Student: The target is Glyoxalase/bleomycin resistance protein/dioxygenase: MTANTTTATETEAALNIDGEHIFHLAIPTDDIDAAEAFYIDGMGAKKARRKDDRLTMDFYGDQIVCHKASPEDIDEDVTMYPRHFGMTFTDEADFEALVERAETHDLPFFEEPMRRFEGEHDEHRTFFLRDPSNNLLEFKWYENNENMY

The starting antibody Fv, numbered sequentially along each chain, is: VH: DVQLQESGPSLVKPSQTLSLTCSVTGDTILVQTLSWIRKFPGNRLEYMGFVDFEGEAEYNPSLKSRISITRDTSKNQYYLDLNSVTTEDTATYYCANQIAYYWGQGTLVTVSA VL: DIVLTQSPATLSVTPGNSVSLSCRASQSVSRYLHWYQQKSHESPRLLIKYISKLLSGIPSRFSGSGSGTDFTLSINSVETEDFGMYFCQQSYSLPWTFGGGTKLEIK

A model of the two together, with the target as the first chain:
Amino acid sequence: MTANTTTATETEAALNIDGEHIFHLAIPTDDIDAAEAFYIDGMGAKKARRKDDRLTMDFYGDQIVCHKASPEDIDEDVTMYPRHFGMTFTDEADFEALVERAETHDLPFFEEPMRRFEGEHDEHRTFFLRDPSNNLLEFKWYENNENMY
Amino acid sequence: DVQLQESGPSLVKPSQTLSLTCSVTGDTILVQTLSWIRKFPGNRLEYMGFVDFEGEAEYNPSLKSRISITRDTSKNQYYLDLNSVTTEDTATYYCANQIAYYWGQGTLVTVSA
Amino acid sequence: DIVLTQSPATLSVTPGNSVSLSCRASQSVSRYLHWYQQKSHESPRLLIKYISKLLSGIPSRFSGSGSGTDFTLSINSVETEDFGMYFCQQSYSLPWTFGGGTKLEIK
Repeated sequence: MTANTTTATETEAALNIDGEHIFHLAIPTDDIDAAEAFYIDGMGAKKARRKDDRLTMDFYGDQIVCHKASPEDIDEDVTMYPRHFGMTFTDEADFEALVERAETHDLPFFEEPMRRFEGEHDEHRTFFLRDPSNNLLEFKWYENNENMY
Repeated sequence: DVQLQESGPSLVKPSQTLSLTCSVTGDTILVQTLSWIRKFPGNRLEYMGFVDFEGEAEYNPSLKSRISITRDTSKNQYYLDLNSVTTEDTATYYCANQIAYYWGQGTLVTVSA
Repeated sequence: DIVLTQSPATLSVTPGNSVSLSCRASQSVSRYLHWYQQKSHESPRLLIKYISKLLSGIPSRFSGSGSGTDFTLSINSVETEDFGMYFCQQSYSLPWTFGGGTKLEIK
């Protein structure tokens, strides 16, 4: 019995999730029509379903839900901290495709595409979009994919 | 809308530090990364560097040993310090946001003895 | 540093005629090439971002084209208010750089 107790009680490993899984995020919106235009028509995310108080989408393979919120629950003077979400692309072509789509659909850049930490370990390109309810989205691509972690 | 305004000395002596302030007023959320750009006599523009949305600065390598760009987000102010100036640093200095939709009016700084 | 070479340095044109201004990069800047206009005693004004995206309020006689290393700003039927300096600028790689400019002047 000692081998089992030694393994079980001395150190716990990180939890490993072996099956496929999808990231889920809920975000507030004060205008579901505007959210649909921004995310589905503008960004090209896929609409999954819509109800009077929410829009569920396939956000490039992950689940985002826009929940209707009162206007007083929407920050007017947002900064990118502490809250933003988005995606780190592993393929530069996907990063560039979204930049192009944002330009052609006049999606508001909160920060235009830029390179950060050029020549350093964590060199990456990034840009920010602002949705109609002031949710901030960051999209990144690391020059060396091994360094995104 | 947002307004950017440079302030600081118009005359600096060689070897001194040039210190400029950019004040951002109006819809300040529109300026998250702030750049400093200068125009030399003869119409050459130089991108000096920026301080980004996380407060990290990036500098033109030609200036790296002498330049500091910082910010105070509580005052909506951004600062340029250029050390050890020479007459070759005489220029009109602008602050601007990133890909500059918004520019300050510019301030001429002359470096002479 | 990515060097942007603008040509010609000066371009004289009669109003009503069309012109093209060249910007060539020393290496690819992808889509991250922008055009500015600067008139005497004014700050630069962004005309076009990302090669060809015309900013709101800029007259439709302005257009941009090109890819990678070779870029063109075109002005169809130049008007008297168009005279001044034109700069290209890249935001692909640090340090971000400007071209040397093209002066557009009346012939």

Tutor: All structures and binding outcomes here are computed predictions, not measurements.

Student: With H: for the heavy chain, L: for the light chain and target residues unprefixed, what does H:Glu54Val/L:Leu94Asn do?

Tutor: It ranks about level with the starting design, which remains our reference. In CDR-H2, valine still touches Tyr81 but gives up the hydrogen bond to it and the salt bridge to Arg116. In CDR-L3, asparagine adds a hydrogen bond to the Arg115 backbone but loses packing against Glu118. These changes may offset each other.

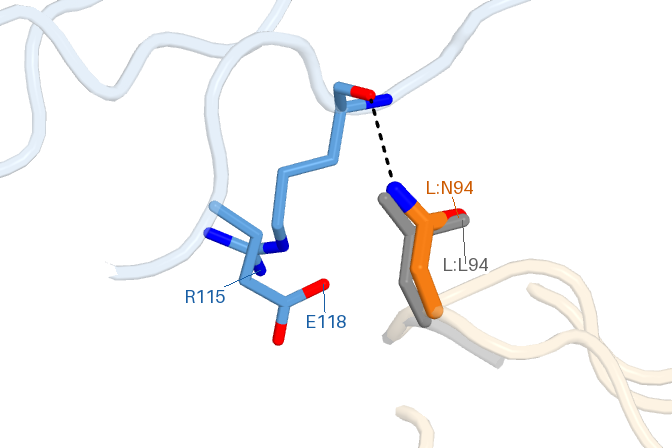
L:Leu94Asn near Arg115 and Glu118, with the old side chain gray, the new one orange and target residues blue. Throughout, dashed lines are the polar contacts of just the one model drawn; the text goes by what most predictions agree on, which may be fewer bonds.

Student: What about H:Thr33Lys/H:Gln98Lys/L:Arg31Ser/L:Ser93Lys?

Tutor: Predicted affinity falls sharply. In the reference, H:Thr33 hydrogen-bonds to Glu111, H:Gln98 to the backbone of Glu112 and Pro113, and L:Ser93 to Glu118, while L:Arg31 pairs with Glu103. The variant cannot be placed reliably, so its contacts are unknown. Even near acidic residues, lysines may fit poorly where shorter polar groups sit.

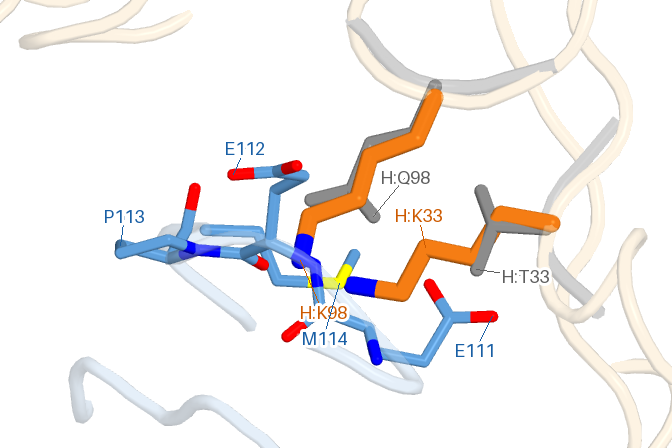
H:Gln98Lys/H:Thr33Lys overlaid on the reference pose, beside Glu111, Glu112, Pro113 and Met114.

Student: How does L:Tyr50Arg/L:Trp96Tyr fare?

Tutor: It ranks better and becomes the reference. In CDR-L2, L:Tyr50 lies against Glu103 and hydrogen-bonds to Glu112; arginine forms salt bridges with both and still packs against Pro113. In CDR-L3, the smaller L:Tyr96 loses tryptophan's contact with Met114 and only grazes Arg115. A positive charge between the glutamates is the likelier benefit, though the mutations are not separated.

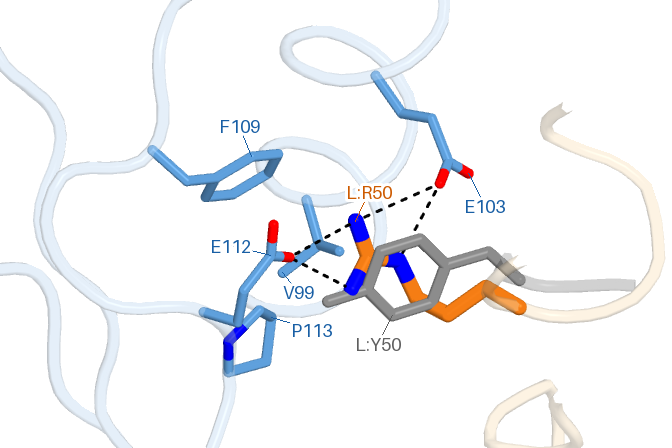
L:Tyr50Arg among Val99, Glu103, Phe109, Glu112 and Pro113.

Student: And H:Gln32Pro/H:Phe53Gly/L:Tyr92Ile/L:Leu94Met?

Tutor: This is expected to be a weaker binder. The H:Phe53 ring in CDR-H2 nestles among Met80, Glu111, Met114, Arg116, Thr126 and Phe128, and glycine leaves that partly hydrophobic site empty, a plausible cause. Proline keeps the Phe110 contact and adds Met80, while both light-chain positions retain their backbone hydrogen bonds.

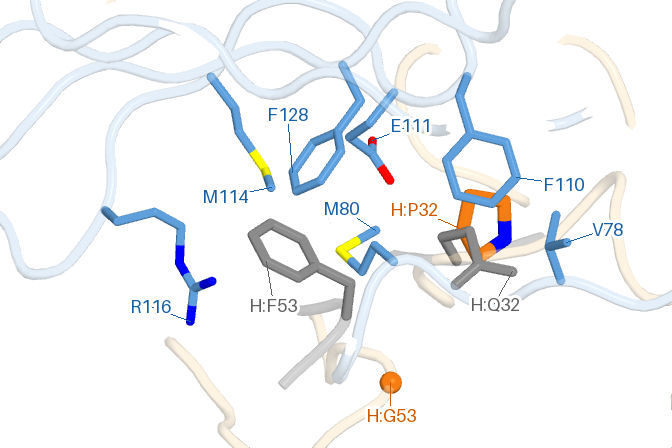
H:Phe53Gly/H:Gln32Pro with Met80, Phe110, Met114 and Phe128.

Student: What happens with H:Thr33Lys/H:Asp52Glu/H:Gln98Met/L:Lys49Arg?

Tutor: It scores far below the reference. The mutations alter the Glu111 hydrogen-bond partner H:Thr33, the lightly engaged H:Gln98, and the salt-bridge partners of Arg116 and Glu112, H:Asp52 and L:Lys49. No dependable binding arrangement emerges. Both variants carrying H:Thr33Lys in CDR-H1 behave this way, which casts suspicion on it without isolating it.

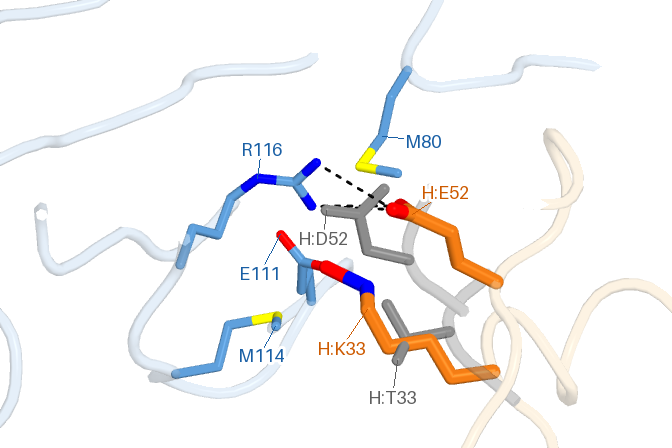
H:Thr33Lys/H:Asp52Glu beside Met80, Glu111, Met114 and Arg116.

Student: Where does H:Phe53Leu/L:Arg31Gln/L:Arg50Ile/L:Tyr92Trp land?

Tutor: It ranks worse. Leucine reaches only Met80 and Tyr81, covering much less than phenylalanine. Isoleucine gives up the L:Arg50 salt bridges, and glutamine replaces those from L:Arg31 to Glu96 and Glu100 with a hydrogen bond to Glu96. Tryptophan's new packing against Arg125 apparently cannot compensate.

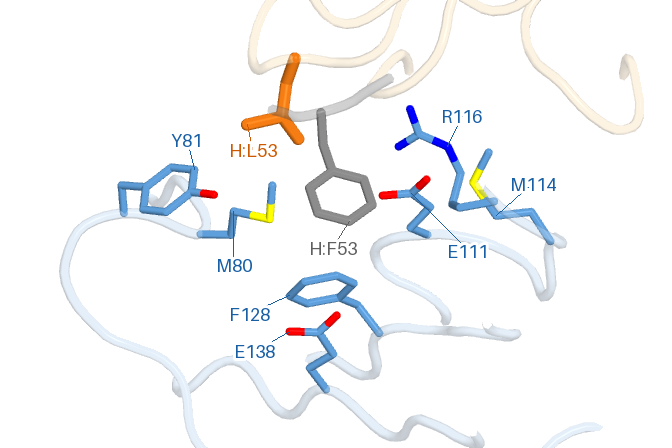
H:Phe53Leu surrounded by Met80, Tyr81, Met114, Arg116 and Phe128.

Student: What is the effect of H:Glu58Gln/L:Lys53His?

Tutor: Predicted affinity is essentially unchanged, so the reference stays. In CDR-H2, glutamine keeps the hydrogen bond to the Phe117 backbone, adds another to the Glu118 backbone and rests against both residues. In CDR-L2, histidine still touches Glu103 but loses lysine's hydrogen bond there and its salt bridge to Asp106. Gains and losses may balance.

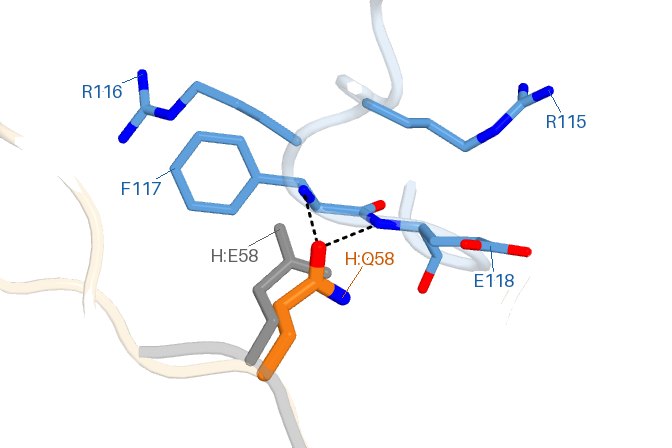
H:Glu58Gln alongside Arg115, Arg116, Phe117 and Glu118.

Student: How about H:Ile29Val/L:Arg50Lys/L:Tyr92Leu/L:Tyr96Gly?

Tutor: That variant is expected to be a much weaker binder. The contacts do not explain so large a drop: lysine keeps arginine's salt bridges, leucine keeps the backbone bond to Arg115, and H:Ile29 and L:Tyr96 only brush the target in the reference. Glycine might loosen CDR-L3, but that is conjecture.

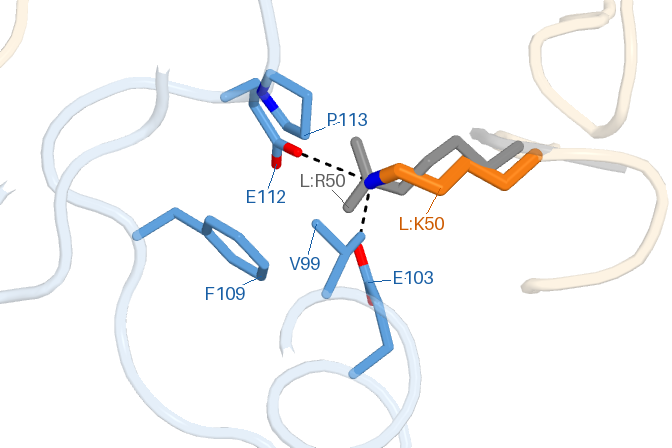
L:Arg50Lys with Glu103, Glu112 and Pro113.

Student: What comes of H:Ile29Val/L:Arg31Lys/L:Lys49Arg/L:Arg50Met?

Tutor: Predicted affinity falls. Uncharged methionine touches Glu103 but cannot form salt bridges, and L:Lys31 fails to keep arginine's pairing with Glu96 and Glu100. H:Val29 stays marginal. The framework residue L:Arg49 reaches Glu103 as well as Glu112, yet this seems not to replace the lost charge pairs.

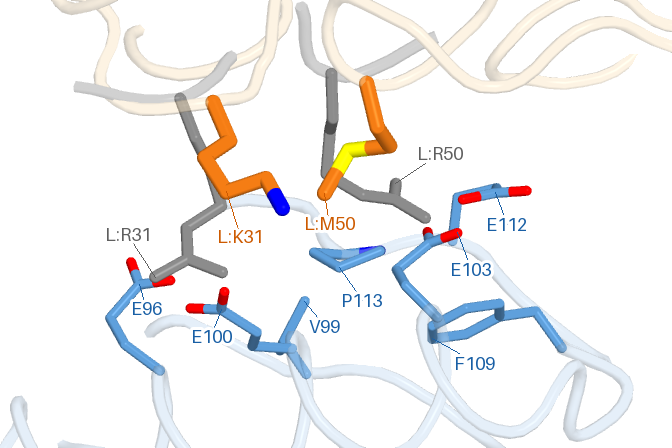
L:Arg50Met/L:Arg31Lys near Glu96, Glu100, Glu103 and Glu112.

Student: And H:Ile99Leu/L:Arg50Tyr?

Tutor: It scores below the reference. In CDR-H3, leucine leans on Glu112 just as isoleucine does, while tyrosine trades the salt bridges for a hydrogen bond to Glu112. H:Glu58 also ends up near the like-charged Glu120. This supports a preference for L:Arg50, although leucine could contribute to the drop.

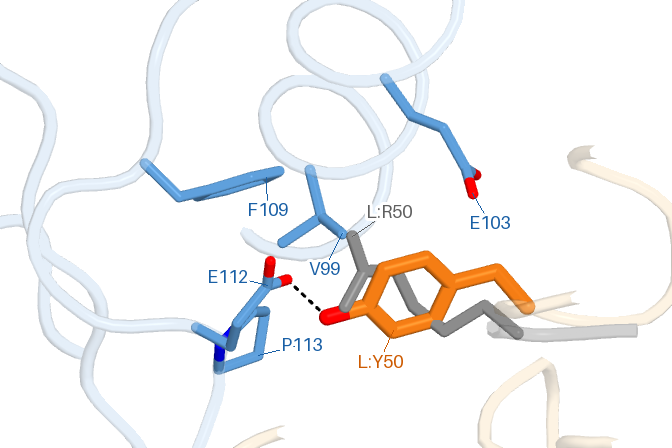
L:Arg50Tyr beside Val99, Glu103, Glu112 and Pro113.

Student: What do the predictions say about H:Glu54Ala/H:Glu56Asp/H:Gln98Arg/H:Tyr101Lys?

Tutor: It ranks about the same and is not carried forward. Alanine loses the Arg116 salt bridge, but neighboring H:Asp56 takes it over. In CDR-H3, arginine pairs with Glu111 and hydrogen-bonds to the backbone of Glu112 and Pro113, while lysine loses tyrosine's hold on Glu112. Each loop appears to exchange one interaction for another.

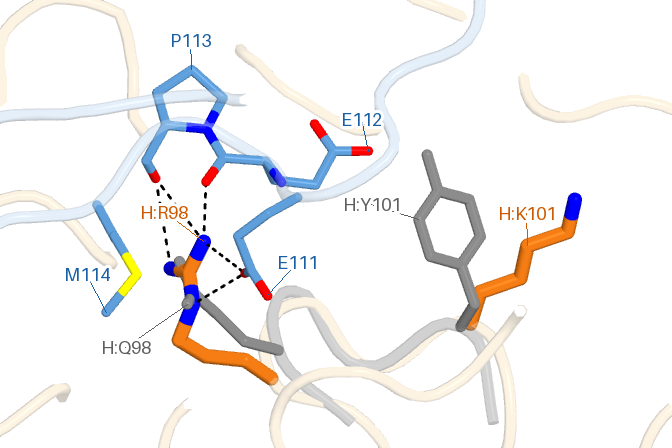
H:Gln98Arg/H:Tyr101Lys with Glu111, Glu112, Pro113 and Met114.

Student: How does H:Glu56Leu/H:Glu58Leu/L:Arg50Asn/L:Tyr96Leu compare?

Tutor: It ranks worse. Short, neutral asparagine hydrogen-bonds to Glu103 but no longer reaches Glu112 or Pro113. H:Leu56 stays against Phe117, whereas H:Leu58 loses the hydrogen bond to that residue's backbone and L:Leu96 makes no lasting contact. The lost polar interactions are a likely cost.

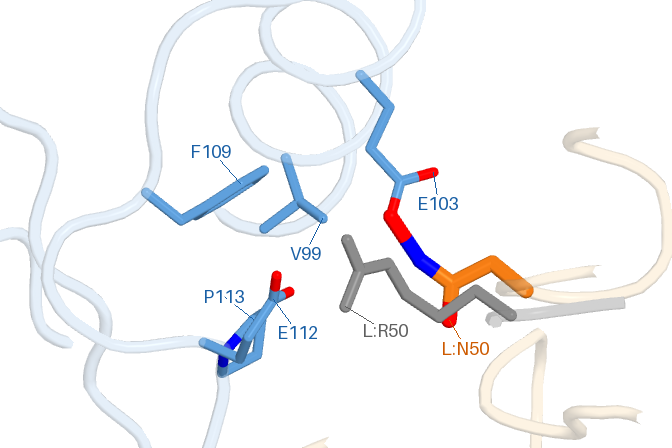
L:Arg50Asn near Glu103, Phe109, Glu112 and Pro113.

Student: What about H:Glu58Gln/H:Gln98Asn/L:Ser30Arg/L:Arg31Ile?

Tutor: Predicted affinity rises, making this the new reference. In CDR-L1, L:Ser30 has no stable partner, but arginine there forms salt bridges with Glu92 and Glu96 on a target helix. L:Ile31 gives up its predecessor's salt bridges and packs against Glu96. H:Asn98 turns glancing contacts into hydrogen bonds with Glu111 and the Glu112 backbone. H:Gln58 again engages Phe117 and Glu118, but its earlier variant ranks level, so the other mutations may matter more.

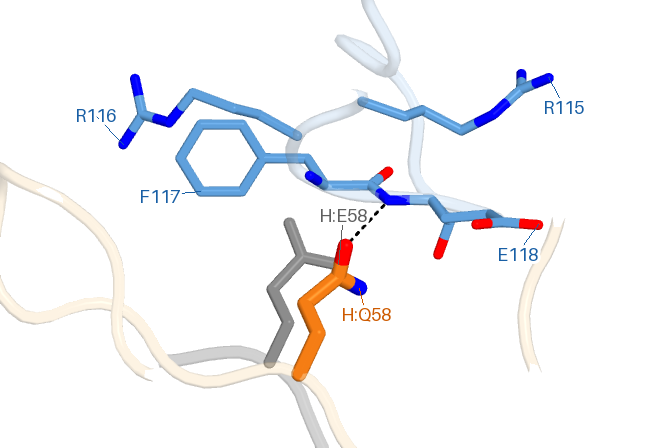
H:Glu58Gln next to Arg115, Arg116, Phe117 and Glu118.

Student: What does H:Leu30Gly/H:Tyr101Glu/L:Leu33Phe/L:Lys53His do?

Tutor: It scores above the reference and replaces it. Histidine exchanges lysine's bonds to Asp106 and the Glu103 backbone for a hydrogen bond to Glu100. The other new residues make no persistent target contact, although elsewhere H:Thr33 gains packing against Met114 and L:Lys49 a salt bridge to Glu103. Loop adjustments may be responsible, but the contacts leave the cause unclear.

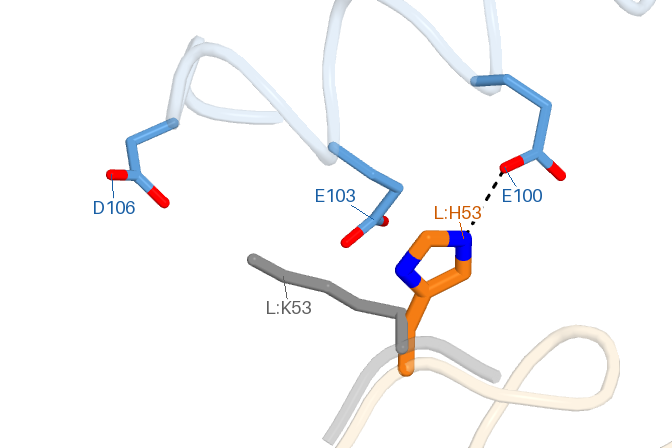
L:Lys53His with Glu100, Glu103 and Asp106.

Student: And H:Asp52Asn/H:Asn98His/L:Ile31Gln/L:Lys49Arg?

Tutor: Predicted affinity falls steeply. Neutralizing H:Asp52 in CDR-H2 removes its salt bridge to Arg116, although H:Glu56 picks one up. Histidine still bonds to Glu111, glutamine bonds to Glu96, and arginine keeps lysine's salt bridges. Elsewhere, H:Gln58 loses Phe117, and L:Arg30 approaches the like-charged Arg125. Losing the aspartate is a reasonable suspect, though not an isolated one.

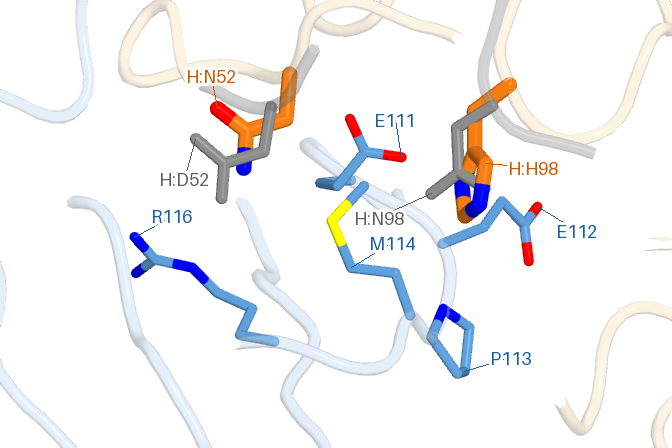
H:Asn98His/H:Asp52Asn beside Glu111, Glu112, Met114 and Arg116.

Student: How does L:Arg30Tyr/L:Ile31Arg fare?

Tutor: It is expected to be a weaker binder. Tyrosine loses the salt bridges to Glu92 and Glu96 and finds no replacement. L:Arg31 pairs with Glu96 and Glu100 in place of isoleucine's packing against Glu96 and Val99, and L:His53 loses its Glu100 bond. The loop's net charge is unchanged, suggesting that the arginine's placement matters.

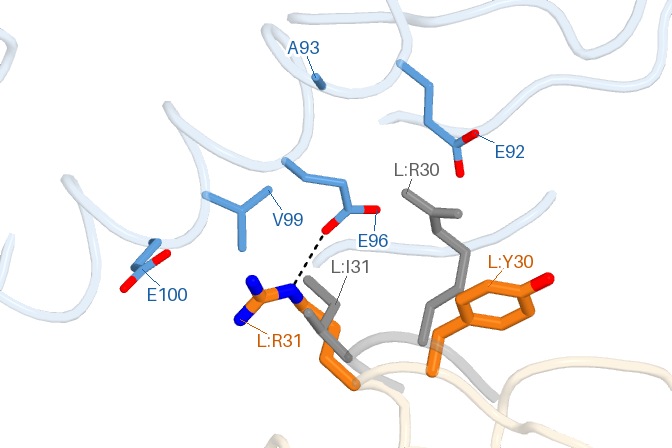
L:Ile31Arg/L:Arg30Tyr along Glu92, Glu96, Val99 and Glu100.

Student: Which design is best overall?

Tutor: The current reference, which ranks far better than the start. It carries H:Leu30Gly/H:Glu58Gln/H:Gln98Asn/H:Tyr101Glu and L:Ser30Arg/L:Arg31Ile/L:Leu33Phe/L:Tyr50Arg/L:Lys53His/L:Trp96Tyr, and its interface is predicted with confidence.

Its sequence is: VH: DVQLQESGPSLVKPSQTLSLTCSVTGDTIGVQTLSWIRKFPGNRLEYMGFVDFEGEAQYNPSLKSRISITRDTSKNQYYLDLNSVTTEDTATYYCANNIAEYWGQGTLVTVSA VL: DIVLTQSPATLSVTPGNSVSLSCRASQSVRIYFHWYQQKSHESPRLLIKRISHLLSGIPSRFSGSGSGTDFTLSINSVETEDFGMYFCQQSYSLPYTFGGGTKLEIK

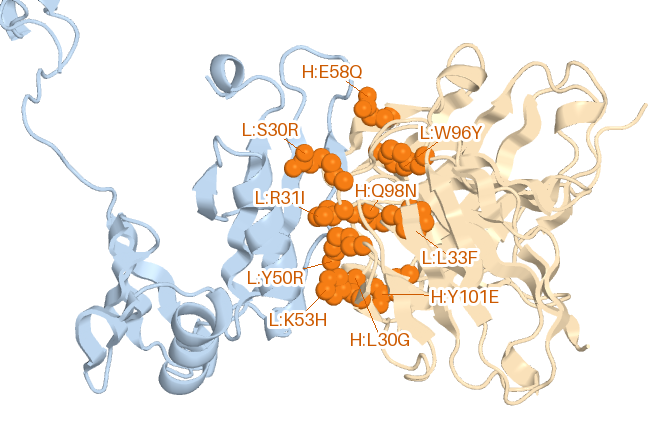
The whole final complex, with the target pale blue, the binder pale orange and side chains that differ from the start as orange spheres.

Student: What does this target want from a binder?

Tutor: The predictions favor well-placed positive charges on the light chain: L:Arg30 facing Glu92 and Glu96, and L:Arg50, supported by L:Lys49, facing Glu103 and Glu112. On the heavy chain, they favor aromatic H:Phe53 against Met80, Met114 and Phe128, acidic H:Asp52 at Arg116, and compact polar H:Thr33 and H:Asn98 at Glu111. H:Glu54 appears more tolerant of change.

Because the mutations come in groups, these preferences are inferences. They argue against shrinking H:Phe53, neutralizing H:Asp52, replacing L:Arg30 or L:Arg50, and possibly putting glycine in place of L:Tyr96. They also discourage adding lysine simply because a glutamate is nearby, particularly in place of H:Thr33.